# Mutations in a minibinder against a TfoX C-terminal domain protein

The target is a TfoX C-terminal domain-containing protein from Pseudomonadota, and its sequence here may represent a single domain.

Target: MAALSSLMGLGQKSQAMLAEIGIVDTERFLASDPFELYRAMAEAGVPVSLNLLYAMIGAQEQCHWQQVKRERRLDILMRLEDMGIAVK

Starting 69-residue minibinder: MFRALLRIINRTLDDPEFFSGSIPSEIVDAFIDQIREAIRTGDLSDDERRELFKKLDELWRKWNRAKNQ

A model of the two together, with the target as the first chain:
Amino acid sequence: MAALSSLMGLGQKSQAMLAEIGIVDTERFLASDPFELYRAMAEAGVPVSLNLLYAMIGAQEQCHWQQVKRERRLDILMRLEDMGIAVK
Amino acid sequence: MFRALLRIINRTLDDPEFFSGSIPSEIVDAFIDQIREAIRTGDLSDDERRELFKKLDELWRKWNRAKNQ
Repeated sequence: MAALSSLMGLGQKSQAMLAEIGIVDTERFLASDPFELYRAMAEAGVPVSLNLLYAMIGAQEQCHWQQVKRERRLDILMRLEDMGIAVK
Repeated sequence: MFRALLRIINRTLDDPEFFSGSIPSEIVDAFIDQIREAIRTGDLSDDERRELFKKLDELWRKWNRAKNQ
């Protein structure tokens, strides 16, 4: 079982936030929908941000989170709108 | 698609952090370009497309004023 620290782009703060909702290993994280993880964190009172979501997507897609931010901001915001998730 | 794009543009217009200089200008420029392309290629009526381009122009002008400050 690989720890989350083995994934590209997930810093210690992101790992701590995932741990608050019970996600502490790579296999579980990779099987999860990052948008549902974001929703679960927000519902749990975790101080989520778009940068966290970019980092989770990047870690799953092996893409730097800054590239996700630059290239996919609108697509991500559109998905959050479709899910009814407020963006802070 | 129309309502989501309109909401995103309006929220961006109302977000002072977006215009504060805390976001690299290339990121802001890319976001505006993404919106422009979505409006251009999206499944939108002519009236919806016209309204969204008007709102995007408002965003672009606000961004240019912020860059020149």

The site is mostly helical. A hydrophobic patch of target Leu74, Leu77 and Met78 lies between basic Lys69, Arg70 and Arg73 and acidic Glu81, and the binder meets it with helices 1 and 2. All structures and outcomes are computed, and none is measured. Each step modifies the running best, initially the starting design.

## 1. Leu5 and Glu26

With glutamate in place of Leu5 and valine in place of Glu26, the design is far less likely to bind, by the model. Originally, Leu5 in helix 1 rests on target Leu74 and Met78, while Glu26 in helix 2 forms a salt bridge with target Arg70. The variant has no reliable pose. Burying a charge, losing the bridge or both could be responsible.

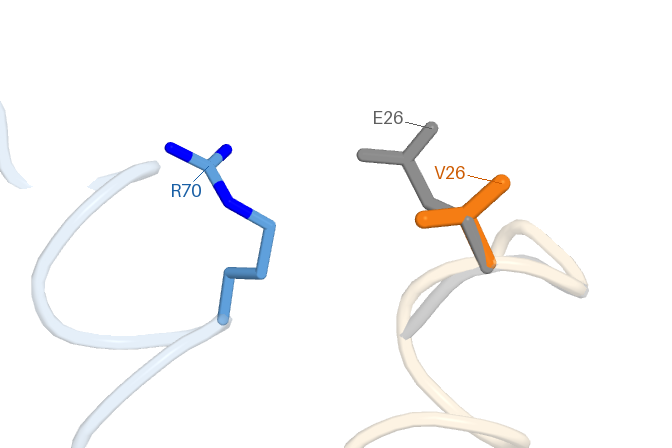
Valine in place of Glu26 near target Arg70, overlaid on the earlier pose, with the old side chain gray, the new one orange and target residues blue. The close-ups each come from a single predicted structure, whose polar contacts are dashed; some don't hold up in repeat predictions, and the text doesn't count them.

## 2. Asp14

Alanine in place of Asp14 leaves the predicted likelihood of binding about the same. Neither residue at this helix 1 position keeps a contact with the target, and the mutation is not retained.

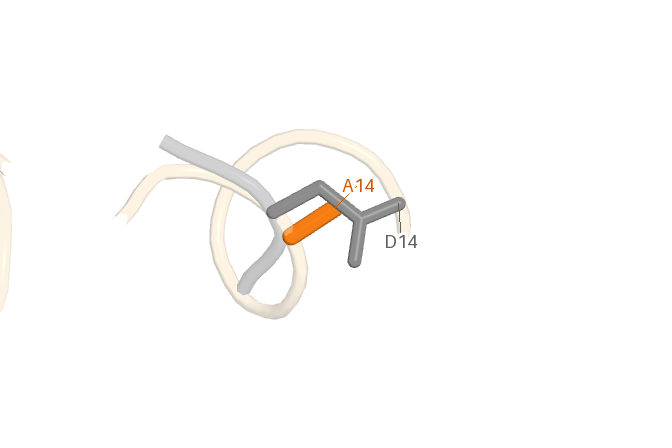
Alanine in place of Asp14, with no target residue close enough to draw.

## 3. Leu5

Phenylalanine in place of Leu5 makes binding far less likely in the model. Leucine fits against target Leu74 and Met78, whereas the variant cannot be placed with confidence. Both side chains are hydrophobic, so size or shape probably matters here.

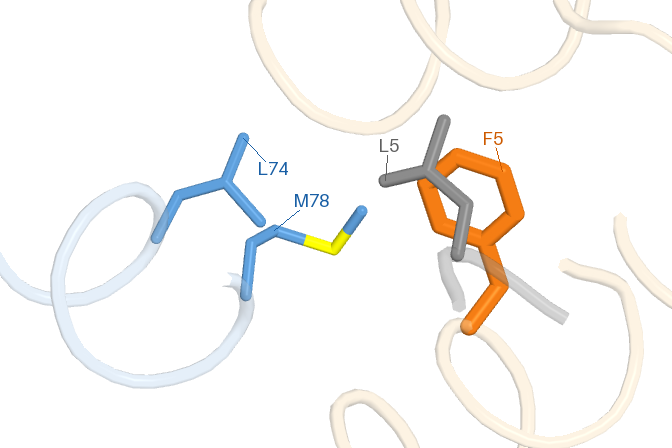
Phenylalanine in place of Leu5, beside target Leu74 and Met78.

## 4. Ala4 and Ile8

Given tyrosine in place of Ala4 and leucine in place of Ile8, the model finds binding far less likely. In helix 1, Ala4 touches target Met78, and Ile8 spans target Leu74, Leu77, Met78 and Glu81. No dependable pose remains, perhaps through added bulk or altered branching, which this step cannot separate.

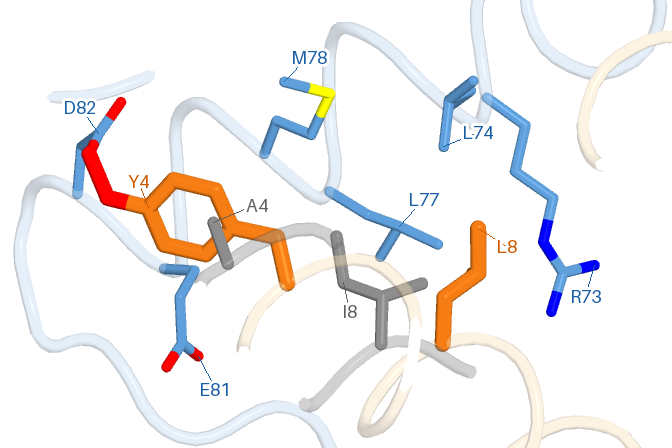
Tyrosine in place of Ala4 and leucine in place of Ile8, near target Leu74, Leu77, Met78 and Glu81.

## 5. Ile23 and Pro24

Glutamate in place of Ile23 and asparagine in place of Pro24 make the design more likely to bind, by the model. Neither original loop residue holds a contact, nor does Asn24, but Glu23 forms a salt bridge with target Lys69. Binder Ala4 also gains contact with target Glu81. An acid plausibly suits this basic end of the site, although removing proline may contribute by changing the loop. Both mutations enter the running best.

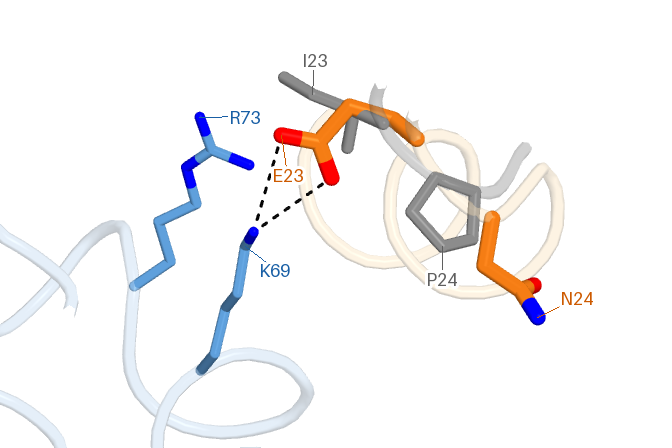
Glutamate in place of Ile23 and asparagine in place of Pro24, with target Lys69 and Arg73.

## 6. Ile8

With tyrosine in place of Ile8, predicted binding becomes far less likely. Isoleucine's packing across the hydrophobic patch gives way to an uncertain pose, suggesting too little room for a large ring.

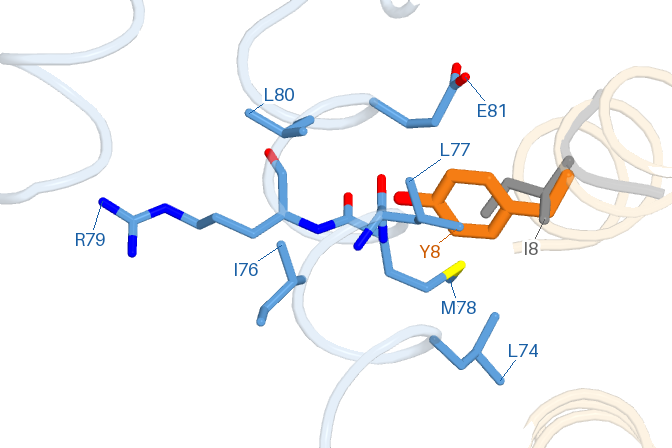
Tyrosine in place of Ile8, overlaid on the earlier pose near target Leu74, Leu77, Met78 and Glu81.

## 7. Ile8 and Phe31

A variant with glutamate in place of Ile8 and aspartate in place of Phe31 is computed to be far less likely to bind. Phe31 in helix 2 lies against target Arg73, Leu74 and Leu77, sharing both leucines with Ile8. No convincing complex emerges, consistent with the cost of burying carboxylates against a nonpolar surface.

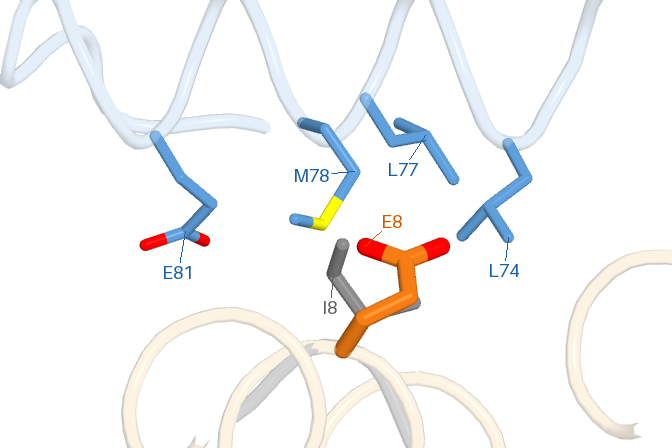
Glutamate in place of Ile8, overlaid on the earlier pose beside target Leu74, Leu77, Met78 and Glu81.

## 8. Ile8 and Phe31

Valine in place of Ile8, together with leucine in place of Phe31, leaves binding far less likely by the model. The original pair covers the hydrophobic patch, while the variant's placement is uncertain. Both replacements are nonpolar but smaller, so either may underfill the interface.

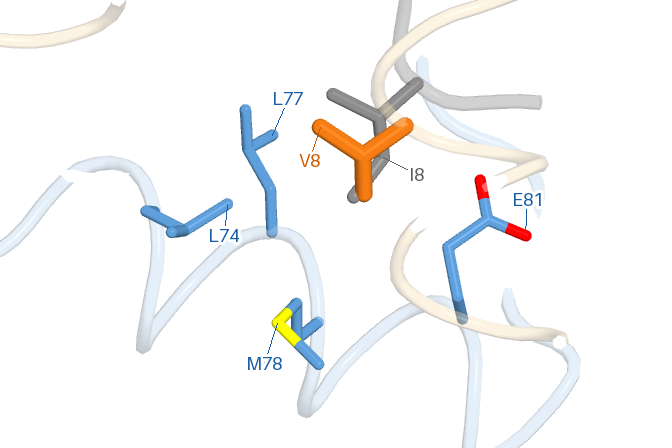
Valine in place of Ile8, with target Leu74, Leu77, Met78 and Glu81.

## 9. Ile8 and Thr41

The model judges binding less likely with valine in place of Ile8 and serine in place of Thr41. Val8 keeps target Leu77 and Met78 but loses Leu74 and Glu81. Binder Met1, Ala4 and Ile27 also lose contact with target Met78, Glu81 and Arg70, respectively. Position 41 in helix 2 has no stable contact before or after, so the shorter valine is the likelier cause, though it is not isolated.

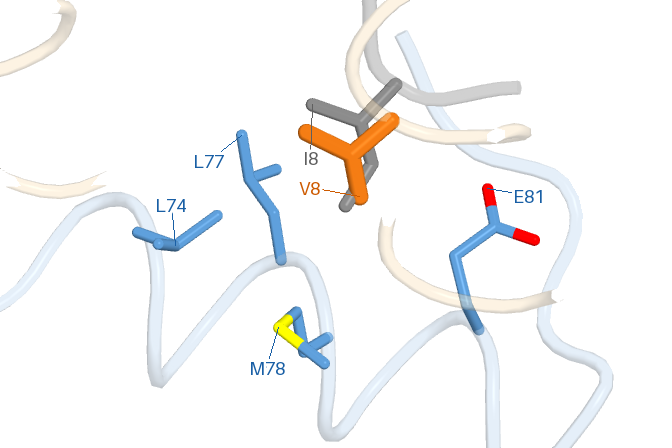
Valine in place of Ile8, shown with target Leu74, Leu77, Met78 and Glu81.

## 10. Gln34

Tyrosine in place of Gln34 gives a design predicted to be far less likely to bind. From helix 2, glutamine hydrogen-bonds to the backbone of target Arg70 and Leu74 and leans on Leu74. The variant lacks a trustworthy pose, probably because a rigid ring cannot reproduce the amide's bonding geometry.

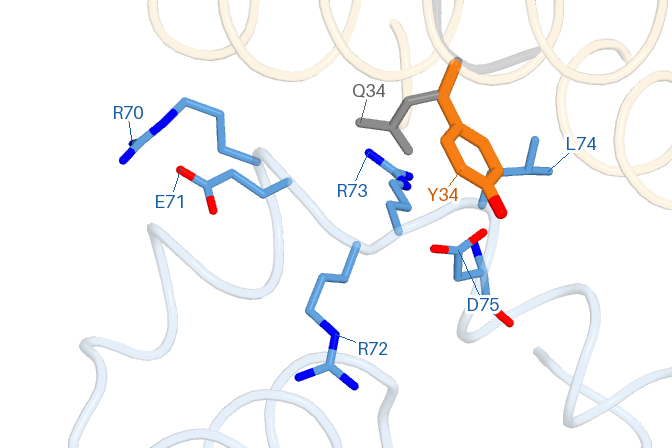
Tyrosine in place of Gln34, overlaid on the earlier pose beside target Arg70 through Asp75.

## 11. Arg11 and Phe31

Binding is far less likely, by the model, with glycine in place of Arg11 and leucine in place of Phe31. The mutations remove a salt bridge from helix 1 to target Glu81 and the ring lying on target Arg73, Leu74 and Leu77. The pose becomes unreliable, and either loss could contribute.

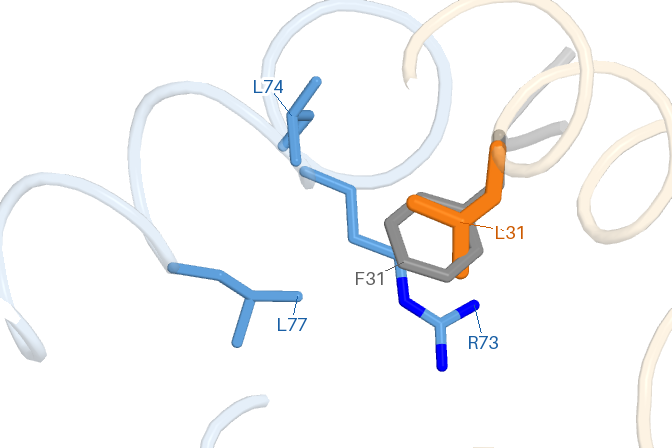
Leucine in place of Phe31, near target Arg73, Leu74 and Leu77.

## 12. Phe31

Isoleucine in place of Phe31 sharply lowers the modelled likelihood of binding. The ring's contacts with target Arg73, Leu74 and Leu77 give way to an ill-defined complex, suggesting that hydrophobicity alone is insufficient.

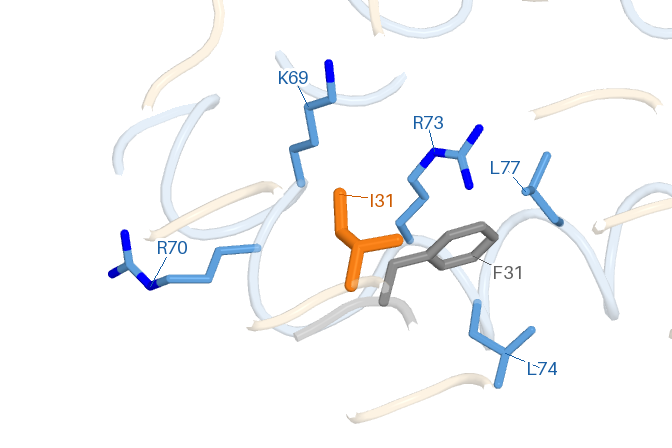
Isoleucine in place of Phe31, with target Lys69, Arg70, Arg73, Leu74 and Leu77.

## 13. Arg3

With aspartate in place of Arg3, the model finds the design more likely to bind. Neither residue at this helix 1 position engages the target consistently, so contacts do not explain the gain. Asp3 joins Glu23 and Asn24 in the running best.

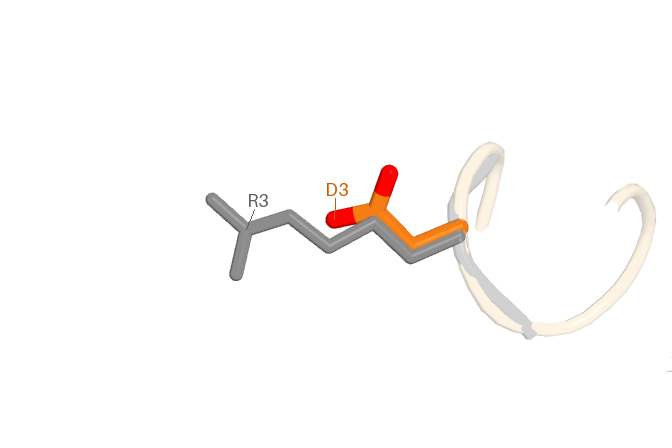
Aspartate in place of Arg3, with no target residue near enough to show.

## 14. Ala38

Leucine in place of Ala38 makes predicted binding less likely. Alanine in helix 2 only grazes target Leu74, whereas leucine presses against Leu74 and Met78. The added contact does not explain the decline, though the bulk may disturb neighbouring packing.

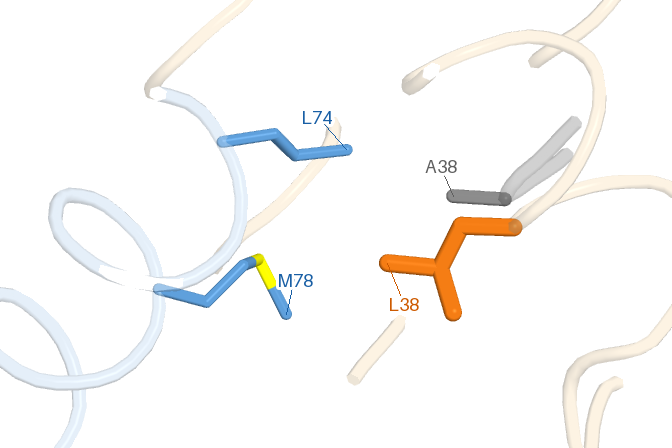
Leucine in place of Ala38, beside target Leu74 and Met78.

## 15. Ile27

Carrying lysine in place of Ile27, the design is far less likely to bind in the model. Isoleucine in helix 2 lies against target Lys69 and Arg70. Lysine keeps both contacts and adds target Gln66, but repulsion from its basic neighbours probably outweighs that packing.

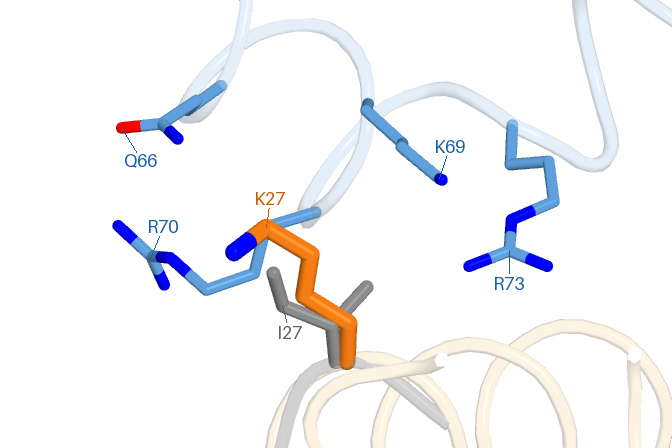
Lysine in place of Ile27, among target Gln66, Lys69, Arg70 and Arg73.

## 16. Phe31

Leucine in place of Phe31, on its own, makes binding far less likely by the model. Without the ring against target Arg73, Leu74 and Leu77, no reliable pose appears. This mutation could therefore account for steps 8 and 11, leaving the importance of binder Arg11 unresolved.

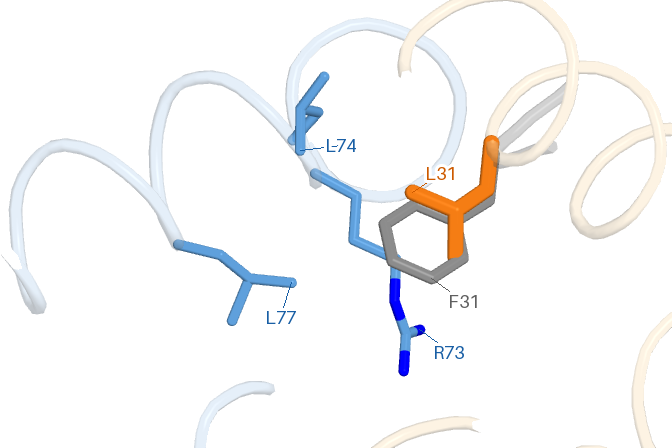
Leucine in place of Phe31, with target Arg73, Leu74 and Leu77.

## 17. Ile27

Glutamine in place of Ile27 makes the design more likely to bind, according to the model. It preserves the packing against target Lys69 and Arg70, hydrogen-bonds to the backbone of target Gln66 and Arg70, and bonds through its own backbone to target Arg73. Binder Ala30 also gains contact with Arg70. A neutral amide appears to add polar bonds without lysine's repulsion. Gln27 enters the running best.

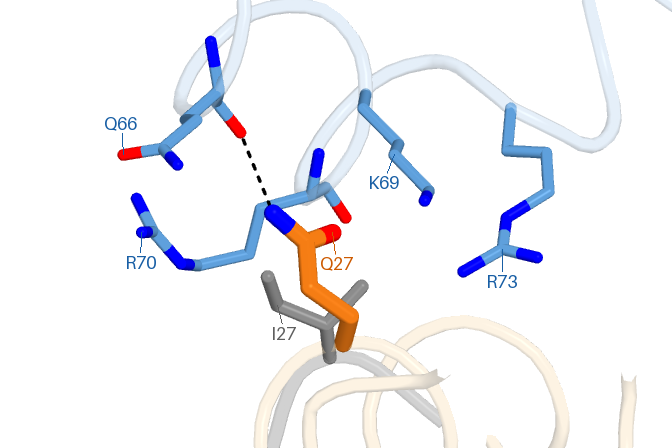
Glutamine in place of Ile27, among target Gln66, Lys69, Arg70 and Arg73.

## 18. Asp43

With proline in place of Asp43, the design is about as likely to bind as the running best, by the model. This loop position holds no lasting target contact in either form, and Asp43 stays.

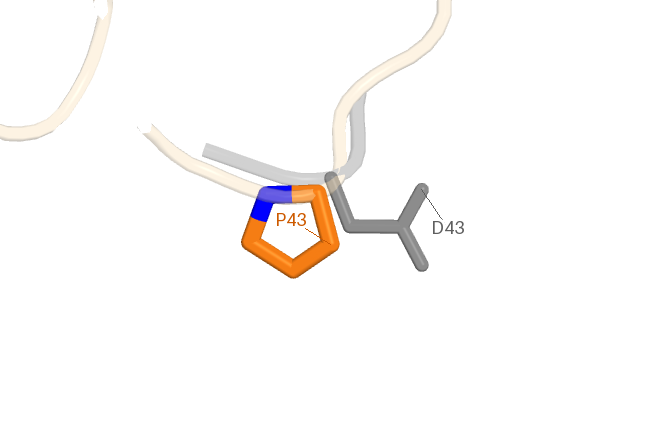
Proline in place of Asp43, with no target residue within drawing range.

## The final design

The overall best comes from step 17 and carries Asp3, Glu23, Asn24 and Gln27. By the model, it is far more likely to bind than the starting design.

Final sequence: MFDALLRIINRTLDDPEFFSGSENSEQVDAFIDQIREAIRTGDLSDDERRELFKKLDELWRKWNRAKNQ

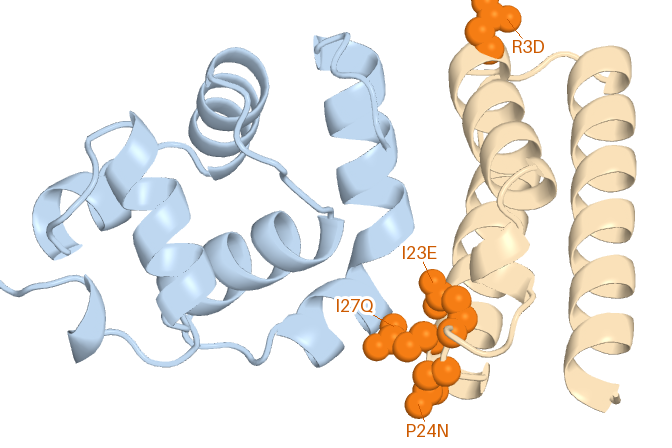
The whole final complex, with the target pale blue, the binder pale orange and side chains that differ from the start as orange spheres.

## What the target wants from a binder

The predictions favor closely fitted nonpolar side chains over target Leu74, Leu77 and Met78: binder Leu5, Ile8 and aromatic Phe31, flanked by Ala4 and Ile35. They also favor neutral amides at binder positions 27 and 34, which hydrogen-bond to the target backbone.

Complementary charges ring this core in the confidently predicted final complex. Binder Glu23 pairs with target Lys69 and Arg73, binder Arg7 and Arg11 with target Glu81, and binder Asp15 with target Lys88, although no step isolates any of these bridges. Aspartate is favored at binder position 3 without a steady contact.

The predictions disfavor aromatic rings at binder positions 5, 8 and 34, leucine or isoleucine at 31, leucine at 38 and a positive charge at 27. Paired mutations also suggest keeping acids off the hydrophobic patch and avoiding a shorter side chain at position 8.